# Nanobody substitutions against an actinomycete type II PCP

The target is a type II peptidyl carrier protein (PCP) from Actinomycetes.

Target sequence: MSTVSDTAAGSSLEEKVTRIWTGVLGTSGEEGATFIELGGQSVSAVRIATRIQEELDIWVDIGVLFDDPDLPTFIAAVVRTADAAGGEGSGTQ

Starting nanobody, numbered sequentially along the chain: QVQLQESGGGLVQAGGSLRLSCTTSGRTDRIKVLSWFRQAPGEEREFVGAIFGSNDRTDYADSVKGRFTISRDNAKNTFYLQMNSLKTEDTAVYYCAAFVPGDEDPRELEAYWGQGTQVTVSS

A model of the two together, with the target as the first chain:
Amino acid sequence: MSTVSDTAAGSSLEEKVTRIWTGVLGTSGEEGATFIELGGQSVSAVRIATRIQEELDIWVDIGVLFDDPDLPTFIAAVVRTADAAGGEGSGTQ
Amino acid sequence: QVQLQESGGGLVQAGGSLRLSCTTSGRTDRIKVLSWFRQAPGEEREFVGAIFGSNDRTDYADSVKGRFTISRDNAKNTFYLQMNSLKTEDTAVYYCAAFVPGDEDPRELEAYWGQGTQVTVSS
């Protein structure tokens, strides 16, 4: 959580996840490439999952990355995870 | 910087159990994630499991879920991988790793590694 300054006037969750993905995998990420095609490997997966937790307070299952998603697919998994947690943990309270 | 050292590897028969230890030293208060990886000959290093320092939550590769458990003893700066119901495909060199925020950009996680410990599961 907690001290996140994500209020930079409405960066979307999609934009934040994209920055983390691009920051870890080291490319522009504009080609629709998948995690493995971008050079992703086990260490990259841990880095991405950890940054999602630290910066966005969303606990995505690291196994999602080993399914070799492209960025839109990974974003969907993160959003789905956030909606499940937010439905009871944060959004309704 | 963080130093890590694995121990506890060895030869075990299939169906058996083994516990690996990873002792950390140095700037251990900065560790965000401790993870176990493994590497079989001719293969890439693969994720086994992780424990997150903020809430002790664990996550595991599908291939080891239900058989492997990560725990830690903060008083000893030591983390464990309990491996049960071992299979021959679990044979590998096991590495522990610590993920630590970088000094210049705390969002960038630096990985520090132990030297590895061999686990051999015979049938």

All structures and outcomes here are a model's predictions, plausible but unverified by experiment.

## CDR3 against the target helix

The first mutant, L109->W in CDR3, ranks far worse than the starting design, which remains the template (the best design so far). Leucine lies against target R47 and T50, with a backbone hydrogen bond to R47. Tryptophan touches T50 and E54 instead, and binder F37 loses its contact with target V43. The large ring probably cannot fit where leucine sits and disturbs the neighboring interface.

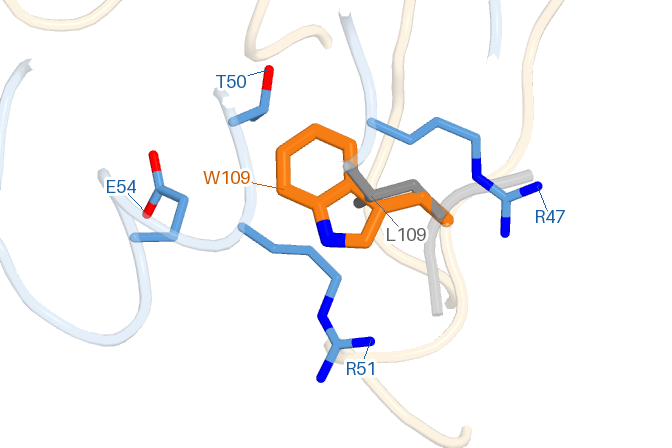
L109->W, with the old side chain in gray, the new one in orange, and target R47, T50, R51 and E54 in blue. Dashes in these pictures mark polar contacts in a single prediction; the discussion ignores those that don't recur across predictions.

## CDR2 and the loop around target W59

R57->F in CDR2 leaves predicted binding about the same, so arginine stays. Either side chain rests on target W59, while binder F52 loses its own W59 contact in the mutant. An aromatic ring seems to offer no net gain over arginine, whose flat guanidinium group also suits a tryptophan surface.

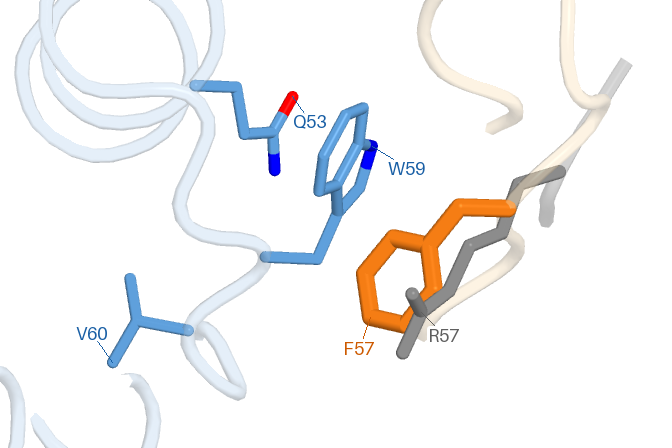
R57->F beside target Q53, W59 and V60.

F52->H, also in CDR2, ranks level with the template and is not kept. Phenylalanine touches target Q53 and W59, whereas the smaller, more polar histidine retains only W59. The packing against Q53 appears dispensable.

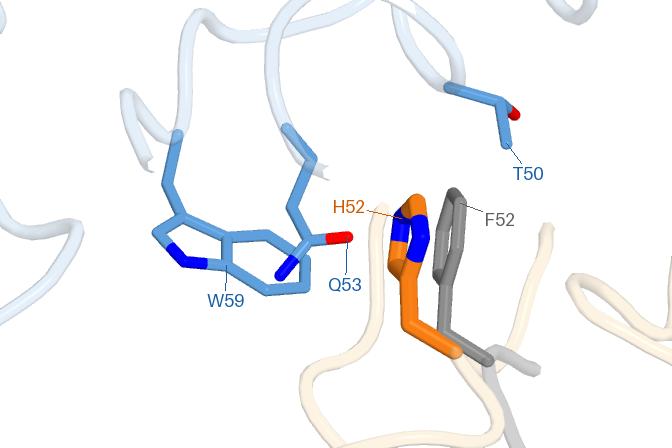
F52->H with target T50, Q53 and W59.

The CDR2 substitution S54->R is predicted to strengthen binding and becomes the template. Serine has no lasting contact with the target. Arginine reaches the end of the target helix, hydrogen-bonds to the backbone of Q53 and E54, and forms a salt bridge with D57. Exposed carbonyls and a nearby carboxylate suit a long hydrogen-bond donor, which plausibly explains the gain.

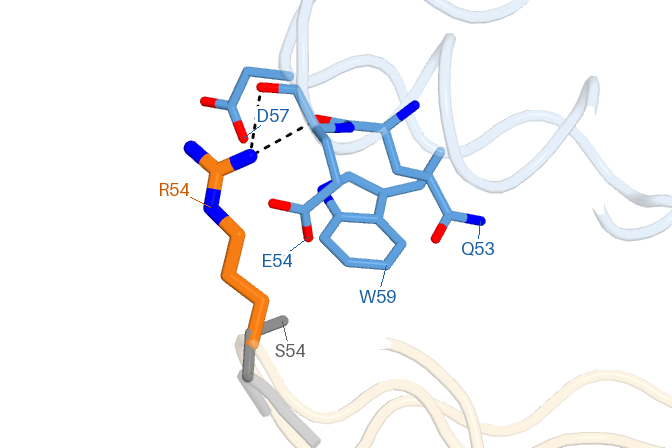
S54->R near target Q53, E54, D57 and W59.

On this new template, R57->L makes no real difference to the ranking and is set aside. Leucine leans on target W59 just as arginine does, suggesting that this contact does not depend on charge.

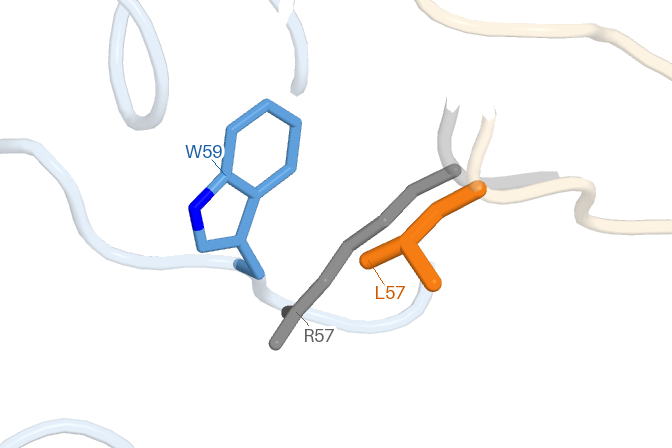
R57->L next to target W59.

R54->Y is strongly disfavored by the calculation, and the template keeps arginine. Tyrosine gives up the salt bridge to target D57 and both backbone hydrogen bonds, settling against target W59. The lost polar contacts may contribute, and a bulky, rigid ring may also be awkward to accommodate here.

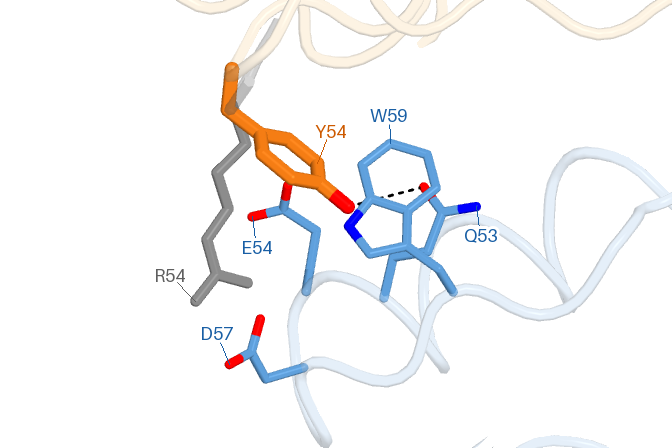
R54->Y with target Q53, E54, D57 and W59.

## CDR3 and CDR1 along the helix

Shortening a CDR3 acid with E110->D has a neutral predicted effect and is not carried forward. Both acids only graze target R47. Elsewhere, binder R107 gains a backbone hydrogen bond to target R51, and binder D59 stops packing against target D61. Position 110 looks too peripheral for its length to matter much.

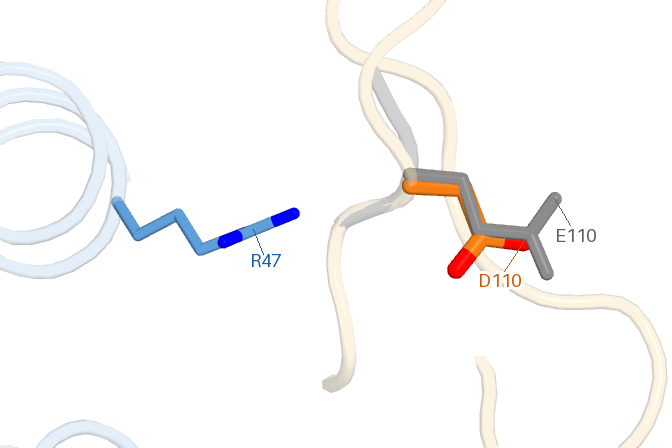
E110->D near target R47.

The CDR1 mutant V33->T is predicted to bind more tightly, so the template now carries T33 along with R54. Valine simply touches target T50. Threonine, nearly the same size, keeps that contact, adds a hydrogen bond to T50 and also meets target V46. Its hydroxyl likely supplies a polar partner without needing more room.

The surroundings adjust too: binder F52 gains target A49, binder R54 trades its backbone hydrogen bond to target E54 for packing, and binder D59 no longer presses on target D61. Some of the benefit could come from these shifts.

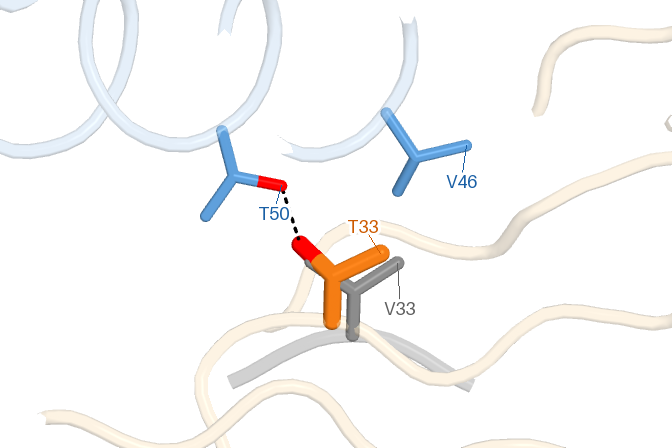
V33->T with target V46 and T50.

## CDR2 and CDR3 from the helix end into the loop

R54->K ranks about equal to the template, which is left as it is. Arginine here lies against target E54 and pairs with D57. Lysine loses the salt bridge but contacts target Q53 and E54 and hydrogen-bonds to the E54 backbone. One set of interactions apparently substitutes for the other.

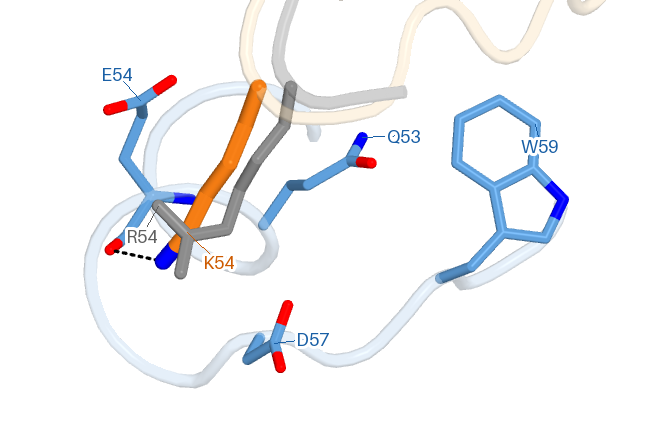
R54->K beside target Q53, E54, D57 and W59.

The calculation is indifferent to F52->S, and phenylalanine stays. Its ring covers target A49, T50, Q53 and W59, while serine keeps W59 and hydrogen-bonds to Q53. Binder R54 also picks up target Q53, and binder T58 gains a backbone hydrogen bond to target W59, though binder D59 loses its packing against target I62. The new contacts may offset the missing ring.

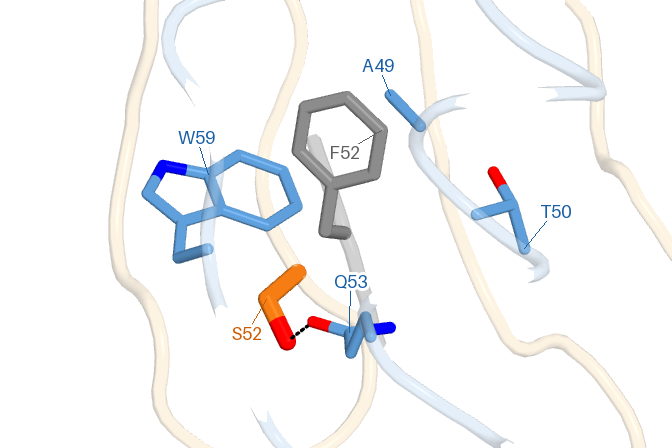
F52->S among target A49, T50, Q53 and W59.

In CDR3, R107->S is neither favored nor disfavored, and is not adopted. Arginine's packing against target R51 gives way to a backbone hydrogen bond to the same residue. Contact between two positively charged side chains may be worth little to begin with.

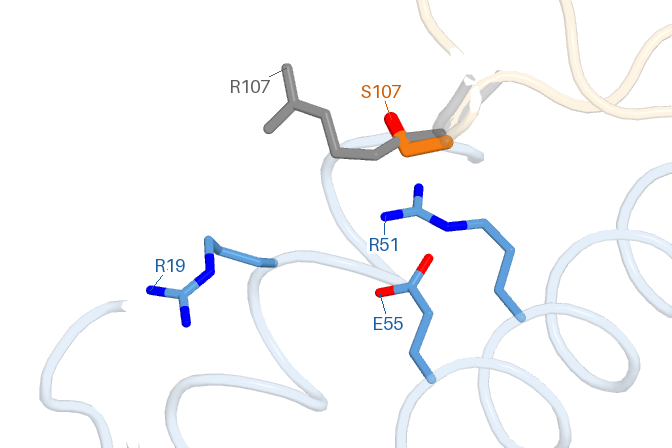
R107->S with target R19, R51 and E55.

D59->E in CDR2 changes neither the ranking nor the template. Aspartate touches target I62 and hydrogen-bonds to its backbone, despite sitting near the negative charge of target D61. Glutamate retains the packing and the like-charge neighbor but lacks the hydrogen bond, so that bond does not seem essential.

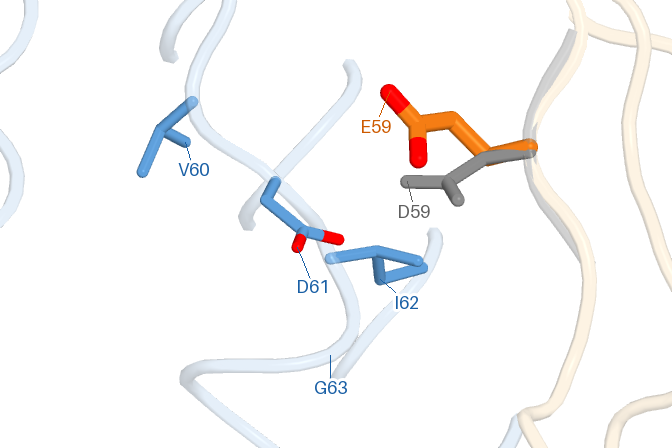
D59->E near target V60, D61, I62 and G63.

With R54->N, predicted binding holds steady, and arginine is retained. Asparagine loses the contact with target E54 and the salt bridge to D57, touching W59 instead. Positive charge therefore seems unnecessary, at least with binder T33 present. Tyrosine touches the same tryptophan yet ranks far worse on the earlier template, so the contacts alone do not explain the difference.

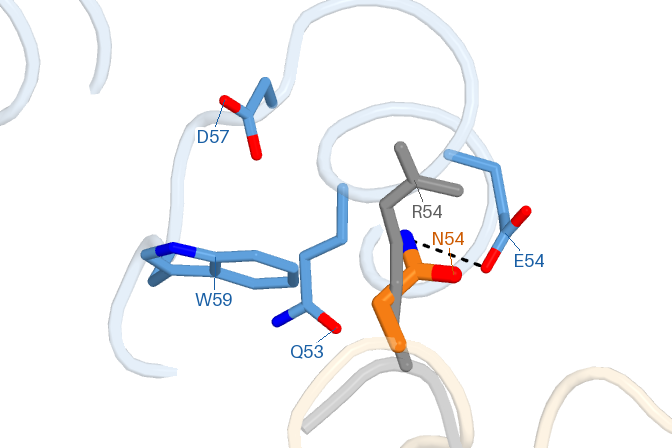
R54->N with target Q53, E54, D57 and W59.

R57->F, now tested alongside T33 and R54, again ranks on a par with the template and is not kept. The target W59 contact persists, and binder D59 gains packing against target D61. Arginine, leucine and phenylalanine all appear to cover the tryptophan adequately.

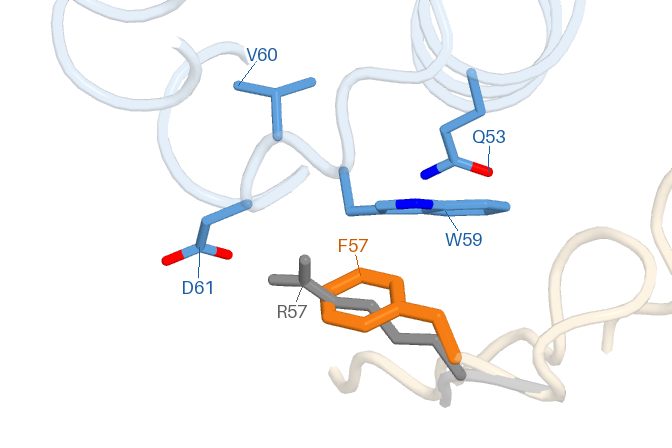
R57->F beside target Q53, W59, V60 and D61.

Enlarging the ring with F52->W brings no clear change in predicted binding, so F52 remains. Tryptophan keeps target A49, Q53 and W59 and exchanges T50 for I62. The site evidently has room for very different side chains without rewarding extra bulk.

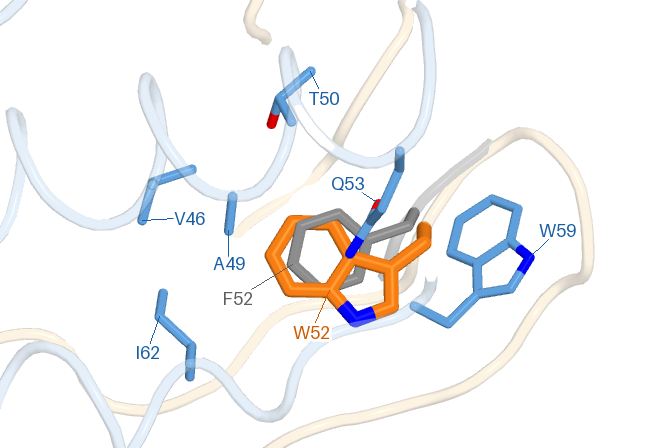
F52->W among target V46, A49, T50, Q53, W59 and I62.

D59->I is predicted to weaken binding and is dropped. Isoleucine removes the like-charge pairing with target D61 and still touches I62, but its side chain cannot hydrogen-bond to the backbone. Since glutamate loses that bond without penalty, a likelier cause is the placement of a branched, nonpolar group against polar backbone.

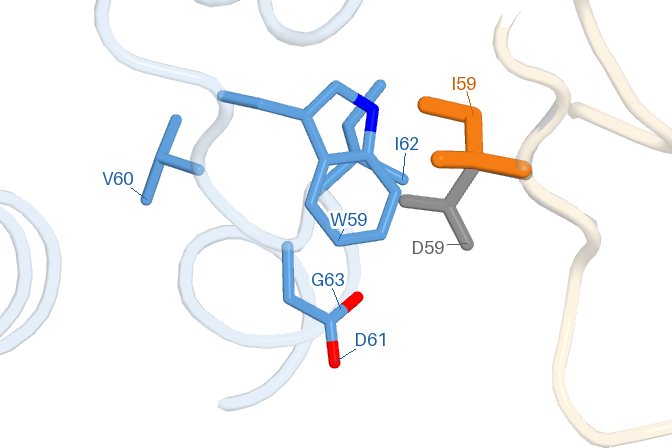
D59->I with target W59, V60, D61, I62 and G63.

## CDR1 and CDR3 on the helix face

T33->H ranks far worse, leaving threonine in place. Threonine fits against target V46 and T50 and hydrogen-bonds to the latter. With histidine, the model cannot place the nanobody reliably, so there are no new contacts to interpret. The ring may be too large for a site that accepts valine and threonine.

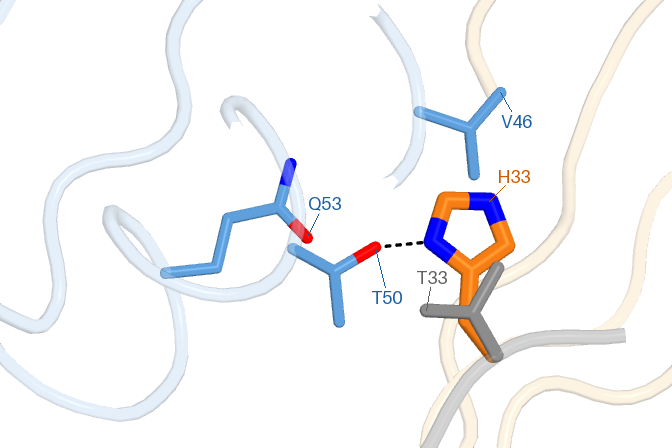
T33->H near target V46, T50 and Q53.

Next door in CDR1, the K32->N mutant is predicted to bind about as well as the template, which keeps lysine. Asparagine forfeits the salt bridge to target E54 but still touches that residue and adds T50. The ion pair may be worth little, or the added contact may compensate.

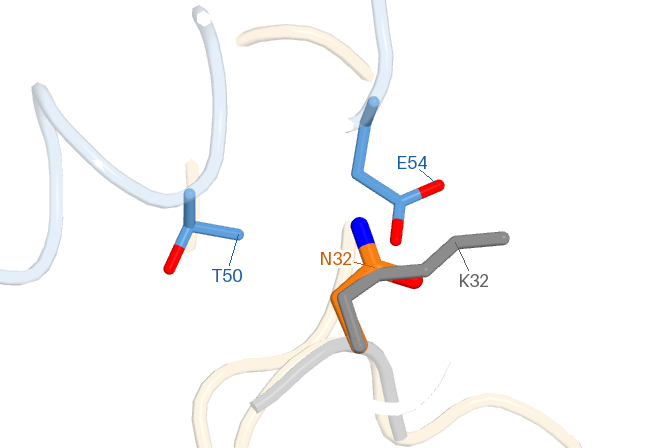
K32->N with target T50 and E54.

The calculation disfavors F99->W in CDR3, so phenylalanine stays. Both rings sit against target V43, V46 and R47, and the contacts do not account for the drop. Tryptophan may simply match the shape of this patch less well.

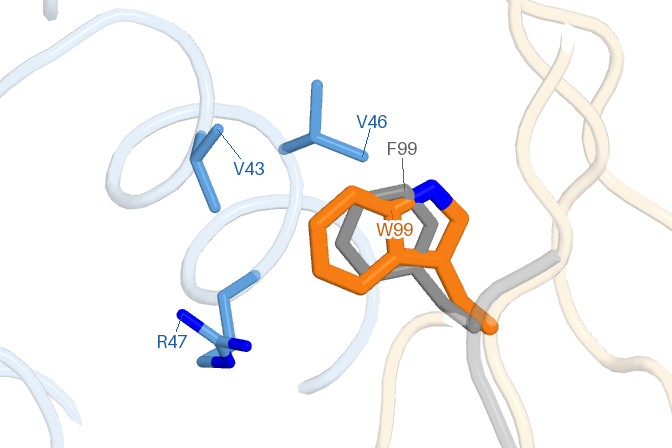
F99->W against target V43, V46 and R47.

## The whole interface

The best design in the series combines V33->T and S54->R. It ranks far better than the start, and its interface is predicted with confidence.

Final nanobody: QVQLQESGGGLVQAGGSLRLSCTTSGRTDRIKTLSWFRQAPGEEREFVGAIFGRNDRTDYADSVKGRFTISRDNAKNTFYLQMNSLKTEDTAVYYCAAFVPGDEDPRELEAYWGQGTQVTVSS

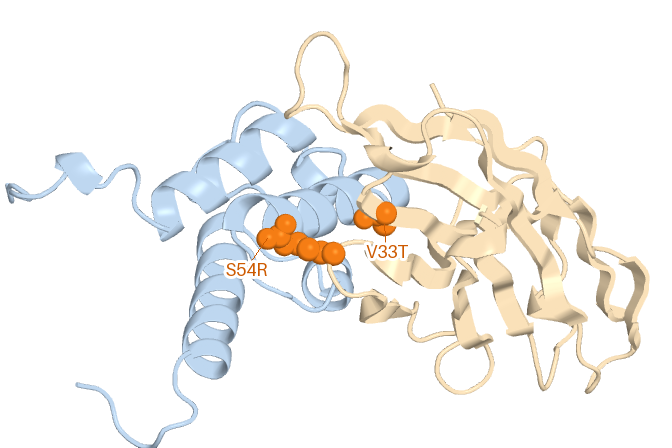
The final complex, with the target in pale blue, the binder in pale orange, and the side chains from V33->T and S54->R as orange spheres.

The predictions favor a close fit on the target helix from V43 to T50. That means a small side chain at binder position 33, ideally threonine with its hydrogen bond, plus phenylalanine at 99 and leucine at 109. Avoid extra bulk here, since the larger residue tried at each position ranks worse. Binder framework residues F37, F47 and W113 add hydrophobic contacts, though no mutant tests them.

Toward the target loop, the predictions favor polar side chains: arginine, lysine or asparagine at binder position 54, and either acid at 59. Tyrosine at 54 and isoleucine at 59 are disfavored. Binder positions 32, 52, 57, 107 and 110 tolerate every substitution tried, one at a time, without a clear predicted gain.